Mutating a minibinder against endodeoxyribonuclease I

The surface this binder covers on endodeoxyribonuclease I is mostly loops, running from the target's N-terminus across an exposed isoleucine to a patch around a tryptophan at the end of a helix. The binder, 94 residues long, meets it with strands, helices and a C-terminal tail.

Target sequence: MRTINEIIIHCSATPEGRDYSAKDIDRWHRARGWSKIGYHYVIRLNGDIEIGRSLAEIGAHCQGRNAHSIGVCYIGGLAADGKTPKDTRTMAQKQALLKLLRSLKKQFPEAHILGHRDTSPDLNHNGKVDKAEWVKACPSFDAEVEYKDI

Starting binder: RKISEEELSELLRQYLEYLKKNDPKAYKSFSSEDMERFSAALRDVLSDYSEYAYVEVRLDGPNLRFYLYDSNGRLAGEAIRNVRDAINYGYDPQ

Structure prediction before any mutation:
Amino acid sequence: MRTINEIIIHCSATPEGRDYSAKDIDRWHRARGWSKIGYHYVIRLNGDIEIGRSLAEIGAHCQGRNAHSIGVCYIGGLAADGKTPKDTRTMAQKQALLKLLRSLKKQFPEAHILGHRDTSPDLNHNGKVDKAEWVKACPSFDAEVEYKDI
Amino acid sequence: RKISEEELSELLRQYLEYLKKNDPKAYKSFSSEDMERFSAALRDVLSDYSEYAYVEVRLDGPNLRFYLYDSNGRLAGEAIRNVRDAINYGYDPQ
């Protein structure tokens, strides 16, 4: 198994209330030029956990981080307008994320759980990634803070 | 781990042979820019796994397979990178 140092949480950047499958994301990512879906896991609105890439396969979800990370994508992340970042996680998705992340931390105890936006460079050198350093709003909530005790 | 030009050329030859047999359209469109991206991407993945004492790379169909060895010469891990993904590295899906 390749070394895993990070578990990175993403959203699909899709409107609240609209569900999509790993197969849908696979189609979108193949259309963009990837061989297949770039994530390892997809969390549906109802909490179903769908498998993307195998964990041995290097993902395509976070430039510079893919070699040592697992990509976990929940469906959502935008308000109903399809434009405004919003934490759209359903209760079922929150429960599924906790279950999955606990299982992954058992497999990879040294792995750090963070959000895609938390991978932004620390341009101010203050030891924190602040809002000016967030490249994207993904995953539309502060995953590093939320999952710090897992 | 630096890859020799000979090893890199052989991996590229094997990948082009795979494309010719399995994706002739991609074979015909494989440009000199794609060759440069292949080289850069392979070197990037080898750099990403520089914490290992030795890394062996082989082509397995459309995929580069990396065998990751520790300082005792033991196989400590394995990683898989699709060549198309590697060439398109730099894409951020969000």
């Amino acid at each position: 198994m390749r070394t895993i140092n990070e578990i990175i949480i993403h959203c699909s950047a899709t409107p609240e209330g609209r569900d999509y499958s790993a197969k849908d994301i696979d189609r979108w990512h193949r259309a963009r030029g990837w061989s297949k879906i770039g994530y390892h896991y997809v969390i549906r609105l109802n909490g179903d956990i769908e498998i993307g890439r195998s964990l041995a396969e290097i993902g395509a979800h976070c430039q510079g981080r893919n070699a040592h990370s697992i990509g976990v994508c929940y469906i959502g992340g935008l308000a109903a307008d399809g434009k405004t970042p919003k934490d759209t996680r359903t209760m079922a998705q929150k429960q599924a994320l906790l279950k999955l992340l606990r299982s992954l931390k058992k497999q990879f105890p040294e792995a750090h759980i963070l959000g895609h936006r938390d991978t932004s460079p620390d341009l101010n050198h203050n030891g924190k990634v602040d809002k000016a350093e967030w490249v994207k709003a993904c995953p539309s909530f502060d995953a590093e803070v939320e999952y710090k005790d897992i | 781990r630096k890859i020799s030009e000979e090893e890199l050329s052989e991996l590229l030859r094997q990948y082009l042979e795979y494309l010719k047999k399995n994706d002739p359209k991609a074979y015909k469109s494989f440009s000199s820019e794609d060759m440069e991206r292949f080289s850069a991407a392979l070197r990037d993945v080898l750099s990403d796994y520089s914490e290992y004492a030795y890394v062996e790379v082989r082509l397995d169909g459309p995929n580069l397979r990396f065998y990751l060895y520790d300082s005792n010469g033991r196989l400590a891990g394995e990683a898989i990178r699709n060549v198309r993904d590697a060439i398109n590295y730099g894409y951020d899906p969000q």

All structures and effects on binding here are computed, and none has been tested experimentally. Each round mutates the template, meaning the best binder so far.

Round 1 makes Y49F in helix 3, and the predicted effect on affinity is detrimental. The tyrosine packs against the target's R2, I58, A67 and H68 and hydrogen-bonds to the A67 backbone. Phenylalanine keeps only I58 and H68, suggesting that the hydroxyl anchors the ring.

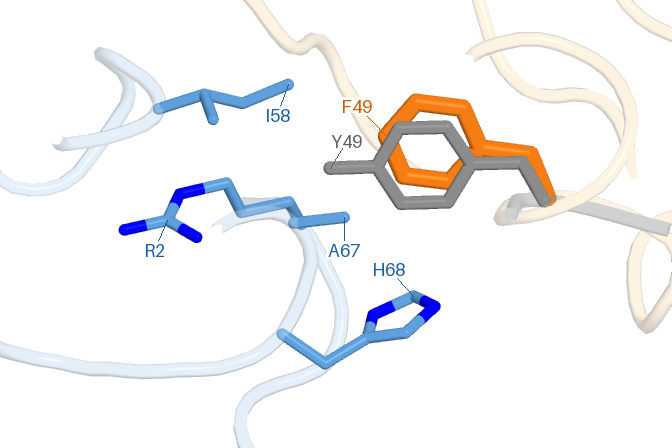
Y49F beside target R2, I58, A67 and H68, with the old side chain gray, the new one orange and target residues blue. Only one of the repeated predictions is pictured each time, with dashes for its possible hydrogen bonds; the description keeps to bonds found in a majority of the models.

In round 2, R84H+Y89K is expected to weaken binding. In helix 4, histidine trades the arginine's packing on target G33 for a backbone hydrogen bond there. In the tail, lysine gives up the tyrosine's contacts with target Q63 and G64, and binder D92 loses its bond to target H116. Either mutation could be responsible.

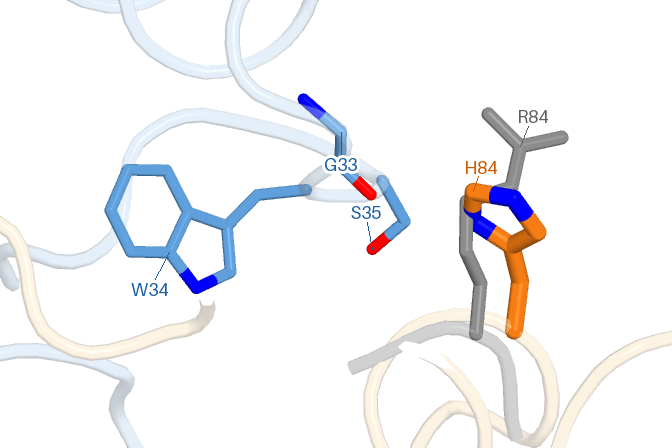
R84H with target G33, W34 and S35.

Round 3's V45Y+G77V variant is predicted to associate far less readily than the template. V45 in helix 3 only grazes target I58, as G77 in strand 3 does target M1. The variant cannot be placed reliably, so crowding by the larger side chains is only a guess.

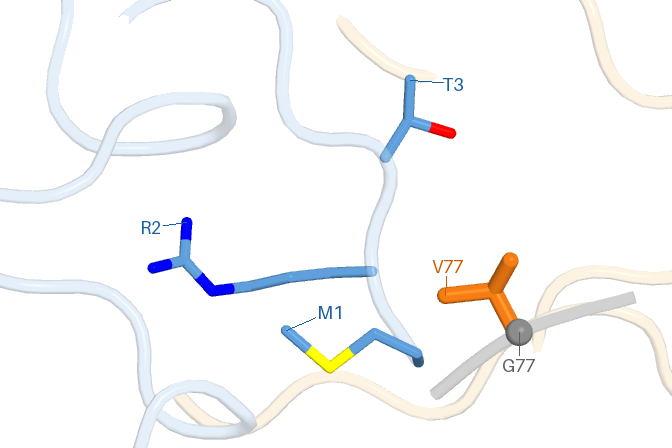
G77V near target M1, R2 and T3.

Introduced in round 4, I80D+D92W severely compromises predicted affinity. I80, in strand 3, pairs its backbone with target A56 and I58 and packs on E57, while the tail's D92 binds target H116 and K136. Again no trustworthy pose emerges. Aspartate is a poor strand former and would bring a like charge near E57, but the tryptophan may matter too.

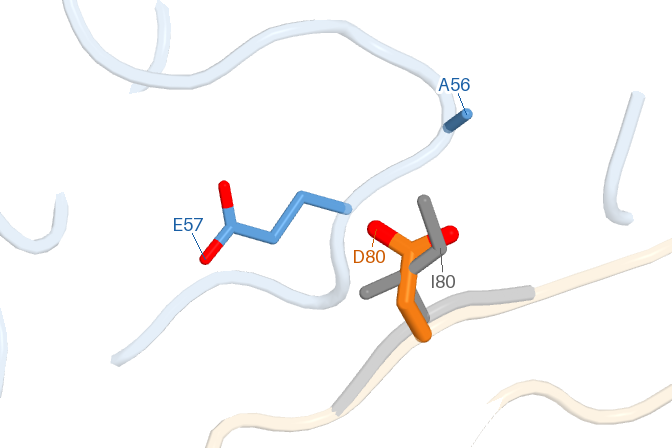
I80D, laid onto the template's pose, with target A56 and E57.

For R81M+G90N in round 5, the computed effect on affinity is beneficial. Methionine in strand 3 packs on target I58 as arginine did, and being uncharged may suit that hydrophobic neighbor better. In the tail, asparagine packs against and hydrogen-bonds to target Q63, which glycine only brushed, while binder Y89 lets go of Q63 and G64. The pair, whose effects cannot be separated here, enters the template.

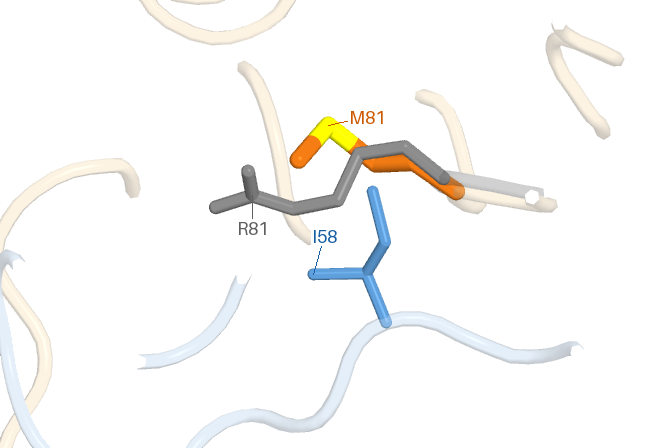
R81M against target I58.

Round 6's R84Y is expected to weaken binding sharply. In this template the arginine only skims target G33, W34 and S35, yet tyrosine leaves the complex without a dependable pose. Such light contacts do not explain the loss, though a rigid ring may fit badly where a flexible chain can adapt.

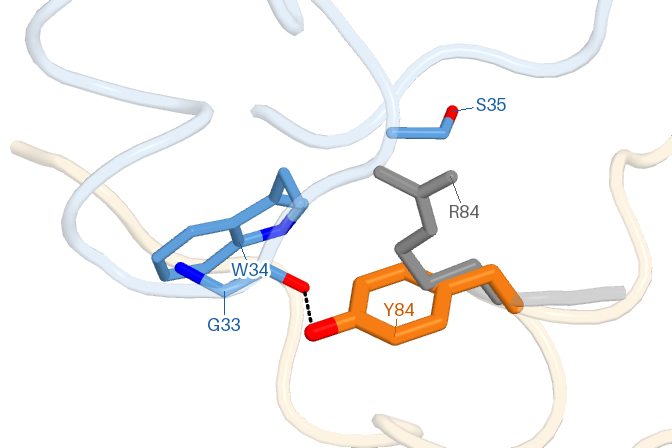
R84Y beside target G33, W34 and S35.

With Y49F+D92F, the round 7 variant is modeled as associating less readily than the template. F49 loses target I58 and A67, keeping only H68. D92, here only loosely touching the target, gives way to a ring that packs on target R32 and G33, while binder N88 loses its bond to G33 and Y91 its packing on W34. Since Y49F was unfavorable alone, the cost of D92F is unclear.

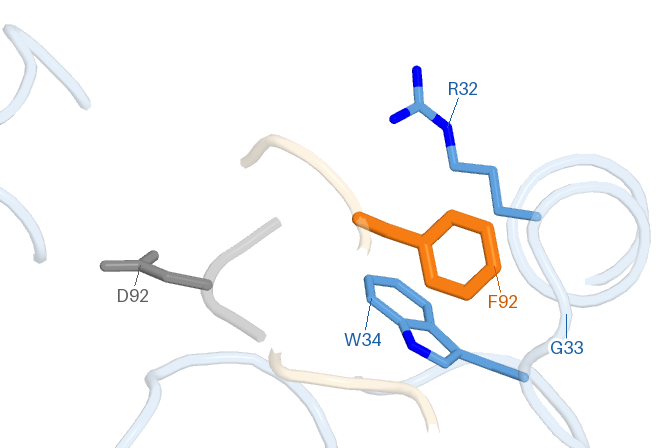
D92F with target R32, G33 and W34, the old binder laid onto the new pose.

Introduced into strand 2 in round 8, L68M improves predicted affinity. Both side chains pack on target R2, and the more flexible methionine may fit the arginine's aliphatic stem better. Elsewhere, binder N90 now bonds to target Q63 through its backbone, and P93 leaves target Y39. The contacts show no clear cause for the gain, but M68 joins the template.

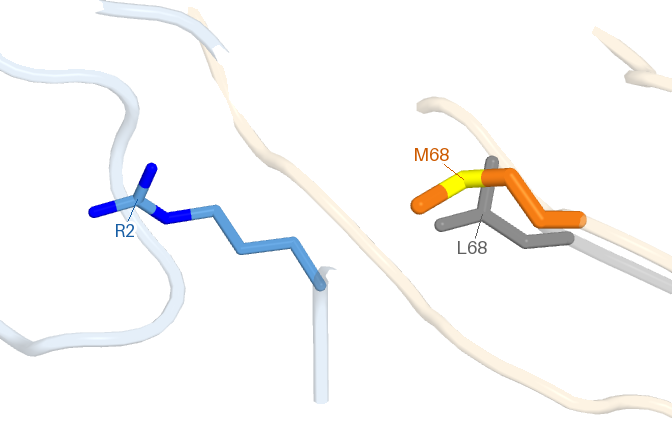
L68M against target R2.

Round 9 brings G77D+Q94E, with a strongly detrimental predicted effect on affinity. Both positions go from glancing contacts to substantial ones. D77 packs on and hydrogen-bonds to target M1, and the terminal E94 bonds to target H10, Y39 and H116 and forms a salt bridge with K136. However, binder D48, Y52 and M68 lose contacts with target H68, T3 and R2, respectively. A side chain at 77 may disturb the fit around the target's N-terminus, which would agree with round 3, though neither round isolates it.

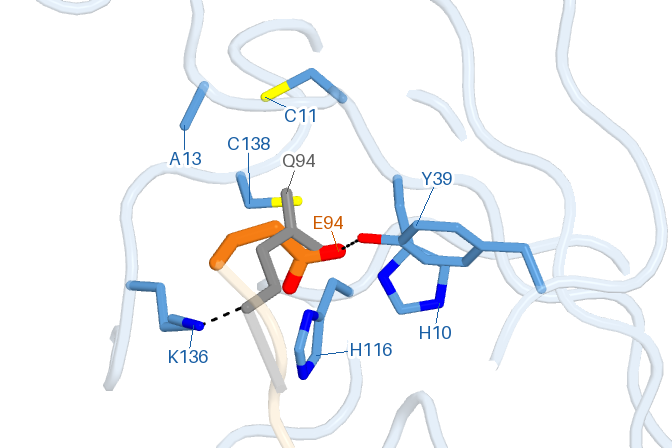
Q94E among target H10, C11, A13, Y39, H116, K136 and C138.

In round 10, Y49F on the current template is expected to weaken binding greatly. The ring again loses target I58 and A67, including the backbone hydrogen bond, and binder E51 loses its bond to target H68. New packing by binder D48 and P93 evidently does not compensate.

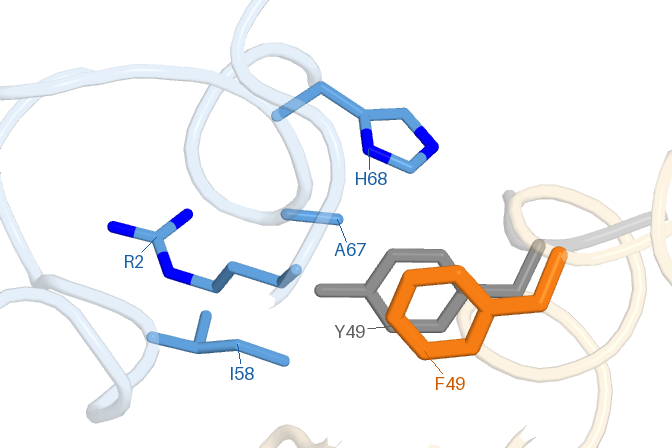
Y49F with target R2, I58, A67 and H68.

The V45I+N90G variant of round 11 is predicted to associate more readily than the template. Isoleucine, like valine, only grazes target I58, and the restored glycine keeps the backbone bond to target Q63, which needs no side chain. Binder D85 gains packing on target S35 and Q94 a bond to the S12 backbone, while D48 and Y52 each lose a hydrogen bond. Neither mutation can be credited alone, and both are carried forward.

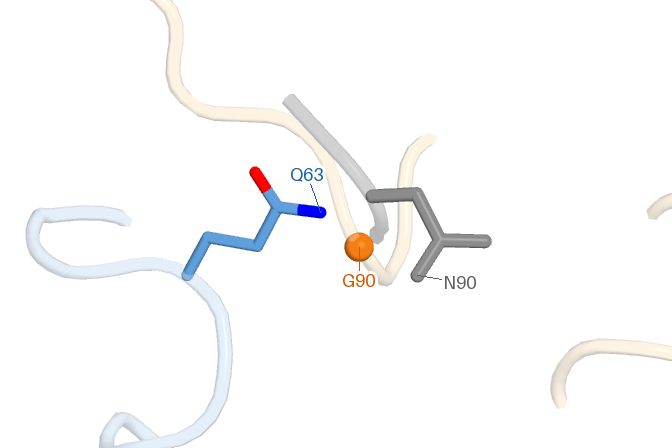
N90G beside target Q63.

Introduced in round 12, A41G+G90Y leaves predicted affinity about the same, and the template stands. Position 41 in helix 3 has no steady target contact either way. Tyrosine at 90 keeps the backbone bond to Q63, and the loss of Q94's bond to S12 has little apparent cost.

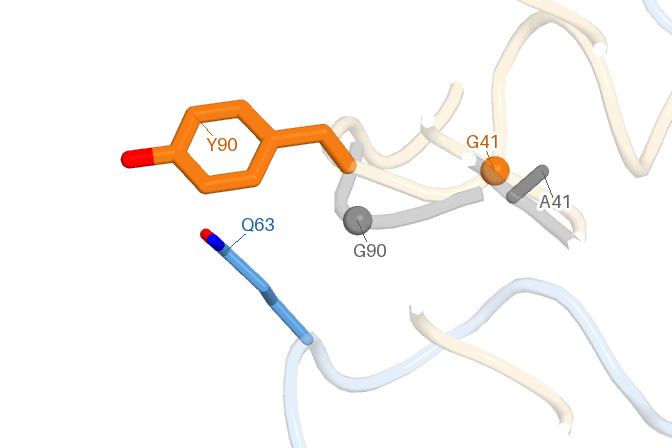
G90Y, from the A41G+G90Y variant, beside target Q63.

For D92N in round 13, the computed effect on affinity is detrimental. In this template the aspartate packs against target H61, C62 and Q63 and hydrogen-bonds to their backbones. Asparagine only brushes them, and binder N88 and Q94 lose hydrogen bonds too. A carboxylate is probably the better acceptor for a run of backbone NH groups.

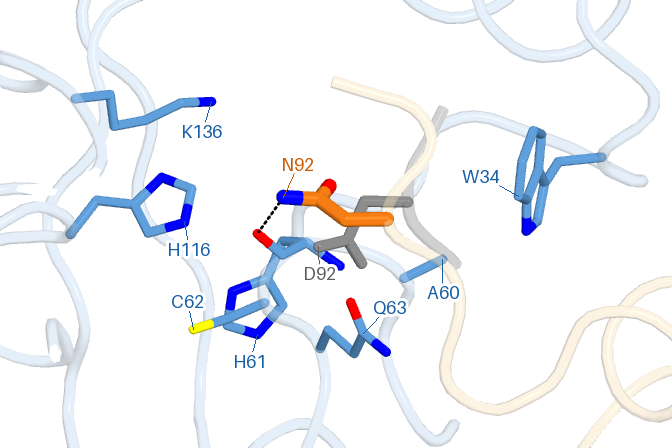
D92N with target W34, A60, H61, C62, Q63, H116 and K136.

Round 14's G90A is expected to leave binding essentially as is, so glycine stays. The backbone bond to target Q63 persists, as it did with tyrosine, suggesting that the side chain matters little here.

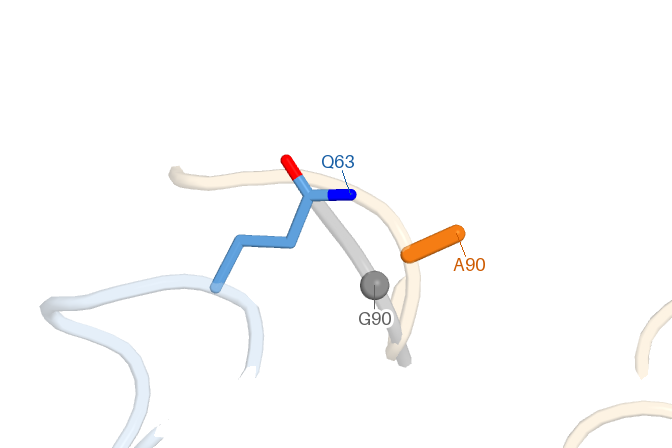
G90A beside target Q63.

With A79S+R84A, the round 15 variant is predicted to associate far less readily than the template. Serine in strand 3 still packs on target R2 and I58, but brings a hydroxyl against their nonpolar carbons. Alanine loses the bond that R84 now makes to the target's G33 backbone, and binder M68 comes off R2. Either mutation could account for the drop.

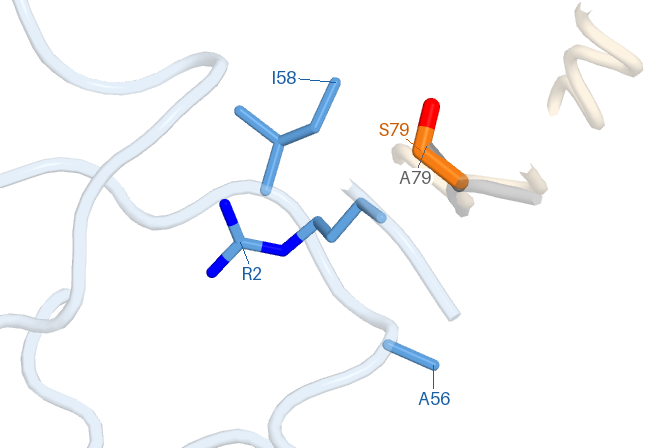
A79S with target R2, A56 and I58.

The best design is the round 11 template, which differs from the start by V45I+L68M+R81M. It is predicted to bind far better than the starting binder, with a confidently modeled interface.

Final binder: RKISEEELSELLRQYLEYLKKNDPKAYKSFSSEDMERFSAALRDILSDYSEYAYVEVRLDGPNLRFYMYDSNGRLAGEAIMNVRDAINYGYDPQ

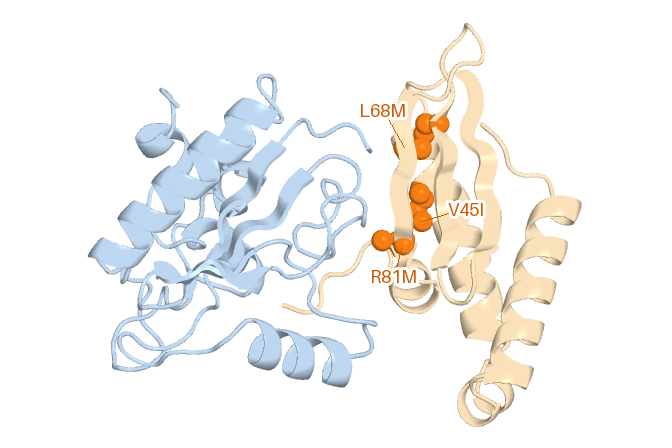
The final complex, with the target pale blue, the binder pale orange and side chains that differ from the start as orange spheres.

Against this target, the predictions favor a strand whose backbone, at binder E78 and I80, pairs with target R2, A56 and I58. Nonpolar side chains cover R2 and I58: methionine at 68 and, less certainly, alanine at 79 and methionine at 81. Position 49 wants tyrosine, with its hydroxyl on the target's A67 backbone. Helix 4 holds target G33 to S35 through R84, N88 and D85, the last also forming a salt bridge with target R53, although 85 and 88 were never varied. In the tail, aspartate is preferred at 92, against target H61 to Q63, while 90 accepts glycine, alanine or tyrosine.

The models argue against phenylalanine at 49, tyrosine at 84 and asparagine at 92. Side chains at 77, tyrosine at 45 and aspartate at 80 are also suspect, though each was tried only alongside another mutation.